The target was a DUF2452 domain-containing protein from Bacteroidota, possibly a single domain of it: MEEQTNMQLEQIRKQIELLALQAHEIQKRKDLSLTIYSAKLSFKPNIGQTYYLYQKQDDTHLLSLVSPKEWGPSGPFKKFVAAVQLLADHTWKEL

The starting design was an 82-residue minibinder: SLAGLSKEQAEKVLEALVKYMEENPNSPTVIPFRKIFDNMVDVLKKEGDPSDEDLHIAILDLIIEAAREPELKKVIDEVLNQ

Backbone model:
């Protein structure tokens, strides 16, 4: 009885951990989409296309057609944030 | 590296790329690159005057994109090598 109850509690704990991870991923995707909507875009993005999100030195964000490898160390950015893809529902996915 | 081009160098390279596109409108390489260029010009016009930094980054973005194609890379190299 006590061992069976401990197994049920362990299964419930693992389910809670899974739900917490799923909630974290949803929040992360939402935060990414908000960041991109505030970013500088010099082009109209295409659905399914990969773009690269950078943080500029002034902490604002910019979407680029060019990967961090192609920019290299001479790129004018504070840091590379993520490779991102525009989805059909007009939200953004981190790749 | 192309990312290290000065503002003046980047503008000279872009001018040469635009001239090349005008002279070679039916090139299979030029056609899709012209669409990328026109898209960027349209957005920059609608958003008003970009900052000097944002314009410079956009021009570098275009140049590095163009350099993926050997035909356009030759145009870039000719300008930079004089």
């Amino acid at each position: 009885m006590e061992e069976q109850t401990n197994m049920q509690l362990e299964q419930i704990r693992k389910q809670i951990e899974l739900l917490a991870l799923q909630a974290h991923e949803i929040q992360k995707r939402k935060d990414l989409s908000l960041t991109i909507y505030s970013a500088k875009l010099s082009f109209k993005p295409n659905i399914g296309q990969t773009y690269y999100l950078y943080q500029k030195q002034d902490d604002t964000h910019l979407l680029s057609l060019v990967s961090p490898k192609e920019w290299g160390p001479s790129g004018p950015f504070k840091k590379f944030v993520a490779a991102v893809q525009l989805l059909a529902d007009h939200t953004w996915k981190e790749l | 590296s192309l990312a290290g081009l000065s503002k003046e160098q980047a503008e000279k390279v872009l001018e040469a790329l635009v001239k090349y596109m005008e002279e070679n409108p039916n090139s299979p390489t030029v056609i899709p690159f012209r669409k990328i260029f026109d898209n960027m010009v349209d957005v920059l016009k609608k958003e008003g005057d970009p900052s000097d930094e944002d314009l410079h980054i956009a021009i570098l973005d275009l140049i590095i994109e163009a350099a993926r194609e050997p035909e356009l890379k030759k145009v870039i190299d000719e300008v930079l090598n004089q």

The site combined target loops around Lys40 to Lys44, Leu65 to Val66 and Ser74 to Phe77 with strand residues Lys56, Leu62 and Ser64 and helical Glu70 and Trp71. The binder's second helix lay along the first of these loops, its third helix crossed the largely hydrophobic surface around target Trp71, and its N-terminus reached target Ser74. All structures and effects on binding described here were predicted by computer, not measured in a laboratory.

## Variant 1: Leu44→Lys + Asp61→Ile

The predicted verdict on Leu44→Lys + Asp61→Ile was greatly reduced binding relative to the starting design. Binder Leu44 had only grazed target Ser42, whereas binder Asp61 had hydrogen-bonded to target Ser64 and the backbone of Leu65 and Val66. Isoleucine's side chain cannot make such bonds, a plausible cause, although neither mutation was tested alone. The variant could not be placed reliably on the target and was dropped.

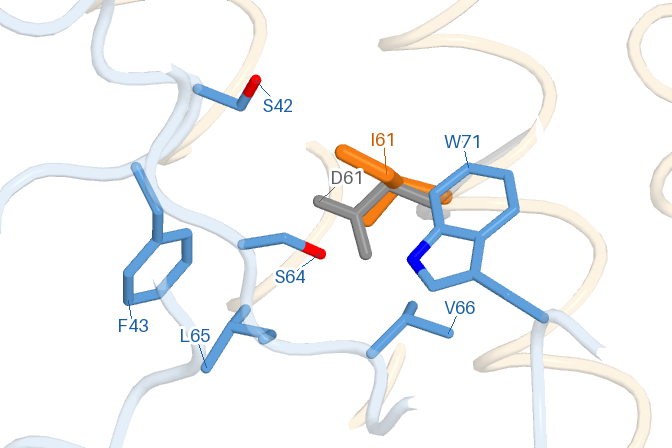
Asp61→Ile is shown with the old side chain in gray, the new one in orange, and target residues including Ser64, Leu65, Val66 and Trp71 in blue. These views use one predicted model apiece and draw its polar contacts as dashes; the description keeps to bonds found in a majority of the models.

## Variant 2: Ala3→Gly

Ala3→Gly appeared to impair binding in the model. In the binder's N-terminal loop, alanine had rested against target Trp71 and Ser74. Glycine removes the methyl group and loosens the backbone, either of which might have mattered, but the new complex was too uncertain to tell.

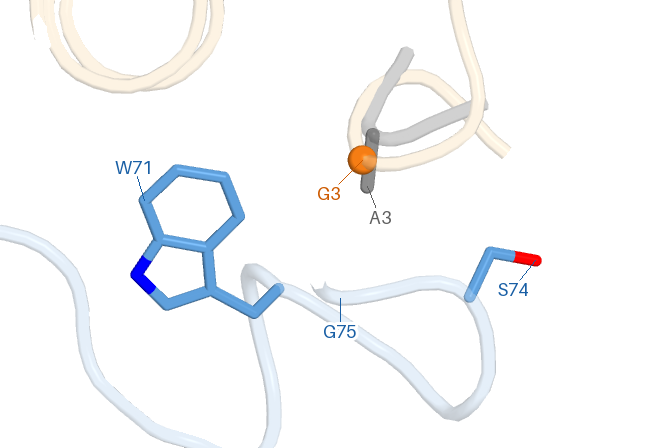
Ala3→Gly is shown beside target Trp71, Ser74 and Gly75.

## Variant 3: Arg68→Phe

Given Arg68→Phe, the binder was expected to bind much less well. This third-helix arginine had formed a salt bridge with target Glu70 and a hydrogen bond to the backbone of target Leu65. No dependable arrangement emerged for the variant, presumably because an uncharged phenyl ring could supply neither interaction.

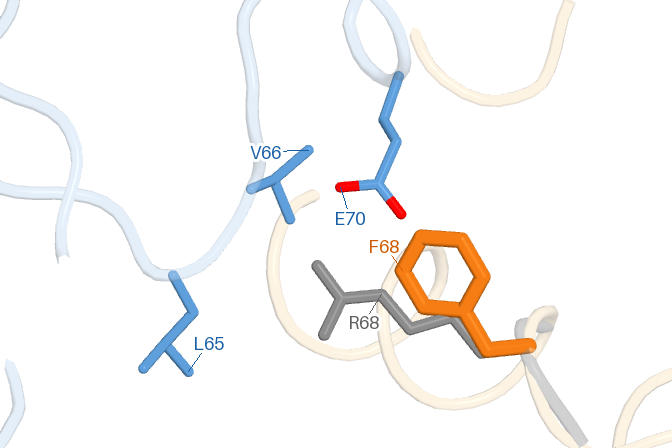
Arg68→Phe is overlaid on the earlier design's pose, near target Leu65, Val66 and Glu70.

## Variant 4: Asn39→Phe + Ile57→Phe

In this binder, Asn39→Phe + Ile57→Phe sharply reduced predicted binding. Binder Asn39 had touched target Phe43 and Lys44, hydrogen-bonding to the latter's backbone, while binder Ile57 had nestled among target Leu62, Trp71, Pro76 and Phe77. A lost hydrogen bond or an overfilled hydrophobic patch could have been responsible. With paired mutations and no trustworthy complex, the two could not be separated.

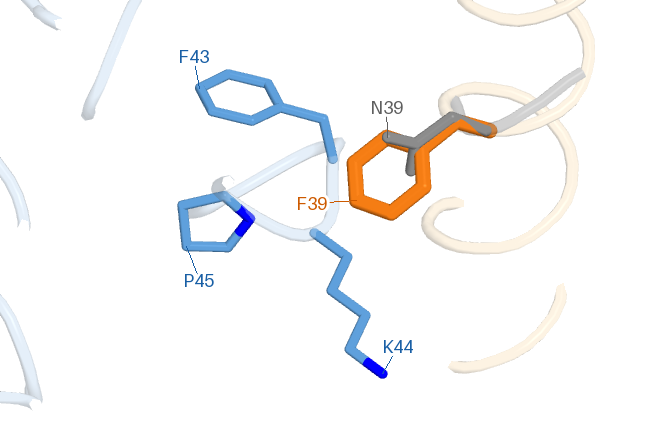
Asn39→Phe is overlaid on the earlier design's pose, beside target Phe43, Lys44 and Pro45.

## Variant 5: Asn39→Met

For Asn39→Met, the computed verdict was reduced binding. Methionine is flexible and might still have lain against target Phe43, but it lacks an amide to bond with the backbone of target Lys44. That suggested a need for the polar contact, though the variant's own contacts were unresolved.

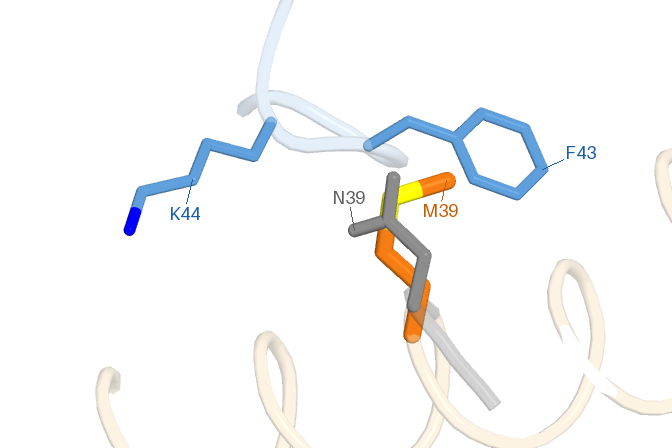
Asn39→Met is shown with target Phe43 and Lys44.

## Variant 6: Phe37→Arg

Phe37→Arg appeared to impair modelled binding severely and left the binder's placement uncertain. Phe37, in the binder's second helix, had made no lasting contact with the target, so contacts did not explain the loss. A long, charged side chain may have disturbed the binder's own packing.

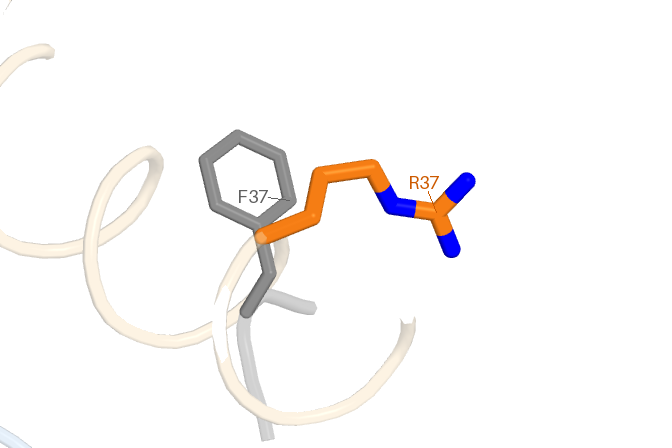
Phe37→Arg is overlaid on the earlier design's pose, with no target residue close enough to draw.

## Variant 7: Ala3→Ile

With Ala3→Ile, the binder was predicted to bind far worse. Alanine's fit against target Trp71 and Ser74 gave way to a poorly defined complex. Since both smaller glycine and bulkier, branched isoleucine had lost ground, the position seemed suited to roughly a methyl group.

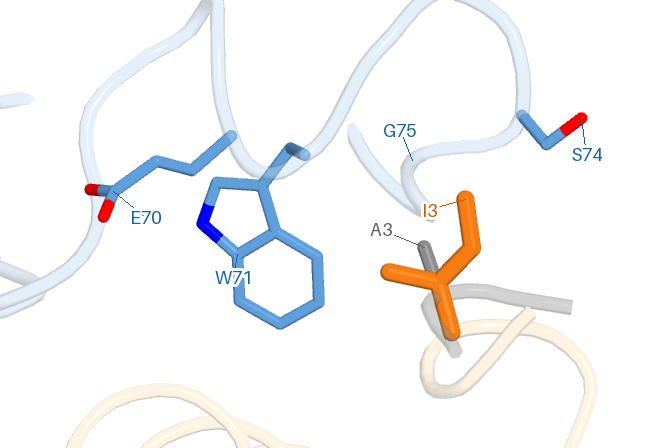
Ala3→Ile is shown near target Glu70, Trp71, Ser74 and Gly75.

## Variant 8: Met40→Tyr + Asp61→Leu

Here, Met40→Tyr + Asp61→Leu greatly reduced computed binding, and no convincing binding geometry remained. Binder Met40 had leaned on target Ser42, where a rigid ring might have fitted poorly. Leucine, like isoleucine before it, removed the binder carboxylate that had bonded to target Ser64 and the neighbouring backbone. Suspicion again fell on losing Asp61, but the second mutation prevented firm attribution.

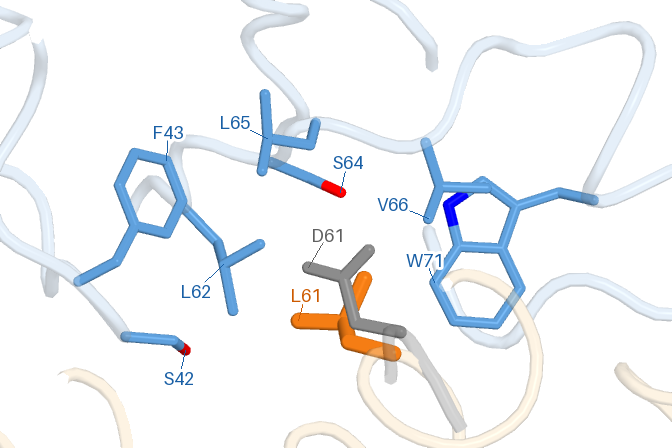
Asp61→Leu is shown with target residues including Leu62, Ser64, Leu65, Val66 and Trp71.

## Variant 9: Ile64→His

The verdict on Ile64→His was weaker predicted binding. From the binder's third helix, isoleucine had made nonpolar contact with target Val66 and Trp71. Flat, more polar histidine probably matched that surface less well, although its position could not be established.

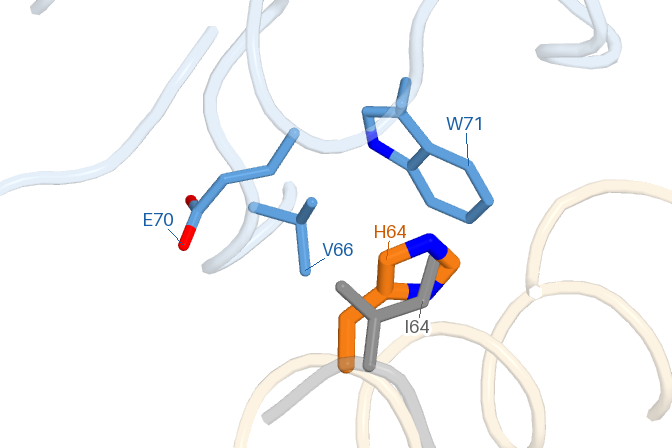
Ile64→His is shown beside target Val66, Glu70 and Trp71.

## Variant 10: Ile64→Trp

Ile64→Trp appeared to weaken binding greatly in the prediction, which offered no reliable view of the new contacts. Tryptophan had ample nonpolar surface for target Val66 and Trp71, so hydrophobicity alone seemed insufficient. Both rings tried here may have lacked isoleucine's compact fit.

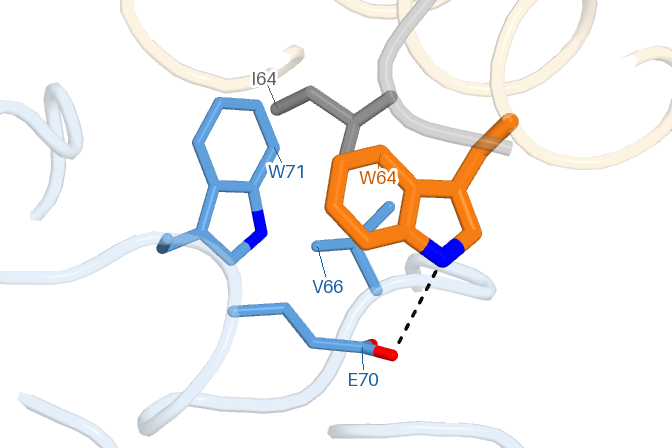
Ile64→Trp is shown with target Val66, Glu70 and Trp71.

## Variant 11: Asn39→Trp

A binder given Asn39→Trp was expected to bind much more weakly, and its position on the target was unclear. Like methionine and phenylalanine, tryptophan replaced a small amide with a larger, mostly nonpolar group, probably sacrificing the bond to the backbone of target Lys44. The starting design remained the best design so far, with no mutation carried forward.

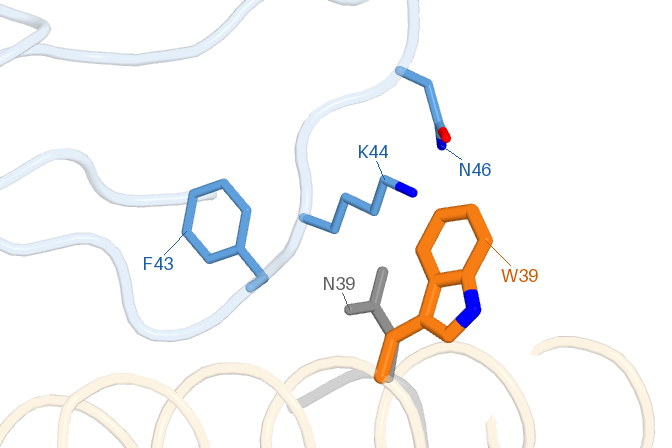
Asn39→Trp is overlaid on the earlier design's pose, near target Phe43, Lys44 and Asn46.

## Variant 12: Phe33→Tyr + Phe37→His

In this binder, Phe33→Tyr + Phe37→His greatly boosted predicted binding. Neither second-helix position touched the target consistently, before or after. Elsewhere, binder Leu44 settled against target Ser42, while target Lys40 lost its salt bridge to binder Glu47 and its contact with binder Asp54.

These shifts did not readily explain the gain. The more polar rings may have adjusted how the binder's helices sat together, with histidine preserving a ring at position 37 where arginine had not. Neither mutation could be credited alone, and both were carried forward.

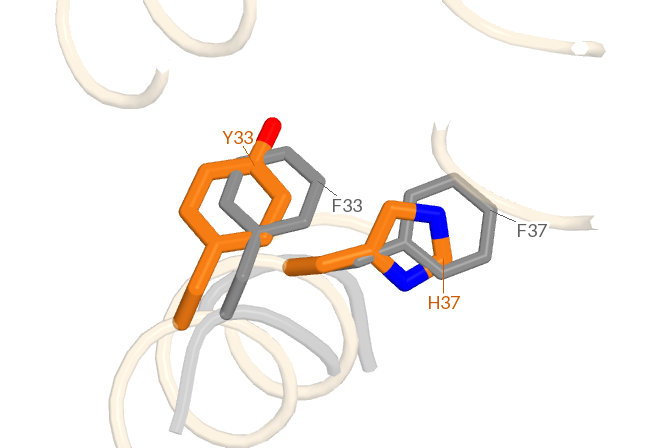
Phe33→Tyr + Phe37→His is shown with no target residue near enough to draw.

## Variant 13: Pro50→Asp

The computed verdict on Pro50→Asp was improved binding over the best design so far. Proline, in a binder loop, had had no regular target partner, but aspartate formed a salt bridge with target Lys40, plausibly the source of the gain. Binder Asp54 also regained contact with that lysine, and binder Ser1 hydrogen-bonded to target Ser74, as it had at the start. Packing was lost between binder Asp61 and target Leu65 and Trp71, and between binder Ile64 and target Glu70. The mutation was kept.

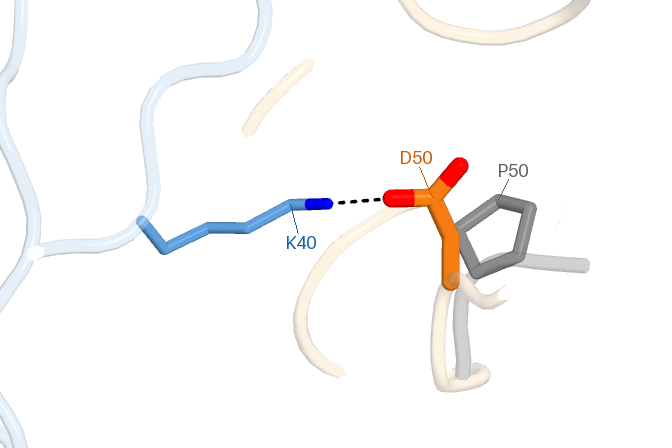
Pro50→Asp is shown with target Lys40.

## Variant 14: Glu65→Met

Glu65→Met appeared to impair modelled binding badly. In the best design so far, this third-helix glutamate had lain against target Leu65. Methionine met target Trp71 instead, and binder Met40 and Leu44 both lost contact with target Ser42. The new contact may have come with a shift that pulled the second helix away. The mutation was discarded.

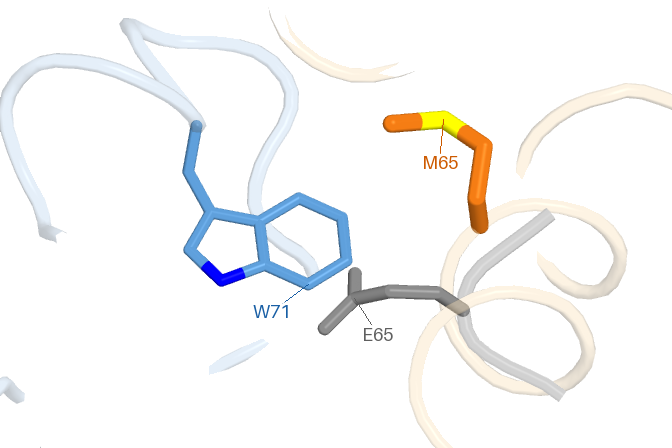
Glu65→Met is shown near target Trp71, with the old binder laid onto the new pose.

## Variant 15: Glu65→Ile

Given Glu65→Ile, the binder was expected to bind better. Isoleucine kept the contact with target Leu65 and added target Val66, which binder Asp61 now also touched. Because methionine is hydrophobic too, the advantage probably lay in shape, with a short, branched side chain suiting these neighbouring aliphatic residues. This variant became the best design so far.

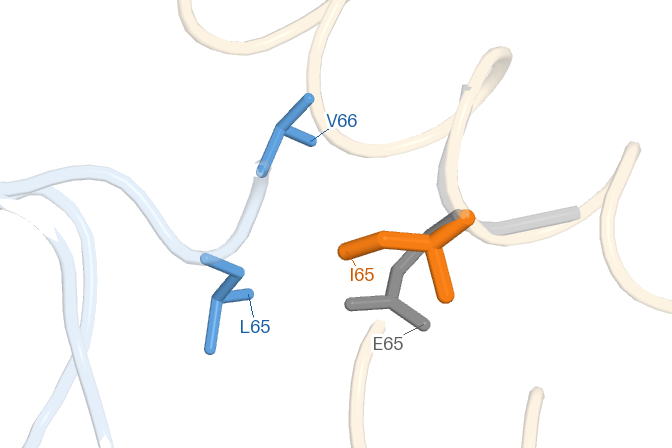
Glu65→Ile is shown beside target Leu65 and Val66.

## Variant 16: Lys73→Arg

In this binder, Lys73→Arg left predicted binding about the same. The swap preserved a positive charge in the binder's fourth helix, where neither side chain engaged the target steadily, so little change was unsurprising. It was not kept.

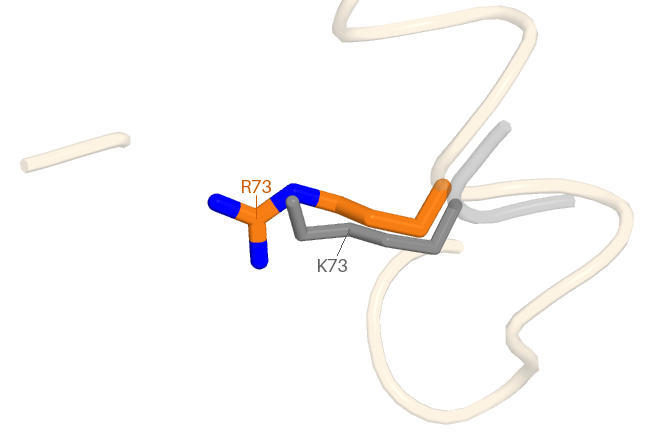
Lys73→Arg is shown with no target residue close enough to draw.

## What the target favored

The best design overall carried Phe33→Tyr + Phe37→His + Pro50→Asp + Glu65→Ile: SLAGLSKEQAEKVLEALVKYMEENPNSPTVIPYRKIHDNMVDVLKKEGDDSDEDLHIAILDLIIIAAREPELKKVIDEVLNQ

It was predicted to bind far better than the starting design, and its interface was modelled with confidence.

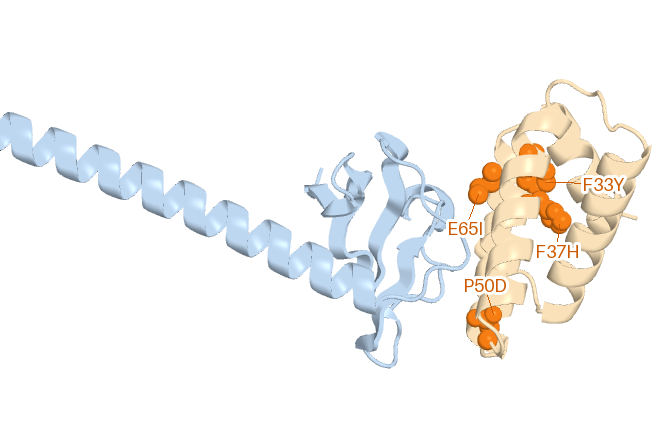
The whole final complex is shown with the target in pale blue, the binder in pale orange, and side chains that differ from the start as orange spheres.

The predictions favored a third helix with aliphatic side chains, binder Ile57, Leu60, Ile64 and Ile65, covering the target surface around Leu65, Val66 and Trp71, with small binder Ala3 alongside. On the second helix, binder Met40, Val43 and Leu44 gathered around target Ser42. Polar partners completed the interface: binder Asn39 for the backbone of target Lys44, binder Asp61 for target Ser64, binder Asp50 and Asp54 for target Lys40 and Lys56, and binder Arg68 for target Glu70. Away from the target, binder Tyr33 and His37 were favored as a pair.

On the binder, the predictions argued against glycine or isoleucine at position 3, arginine at 37, large nonpolar groups at 39, rings at 64, methionine at 65 and phenylalanine at 68. Hydrophobic replacements for Asp61 also looked unfavorable, as did Tyr40, Lys44 and Phe57 in the binder, though all were tried only in pairs. Overall, the predictions favored compact hydrophobic side chains on the target's nonpolar surface, with its hydrogen-bonding and charged groups still given partners.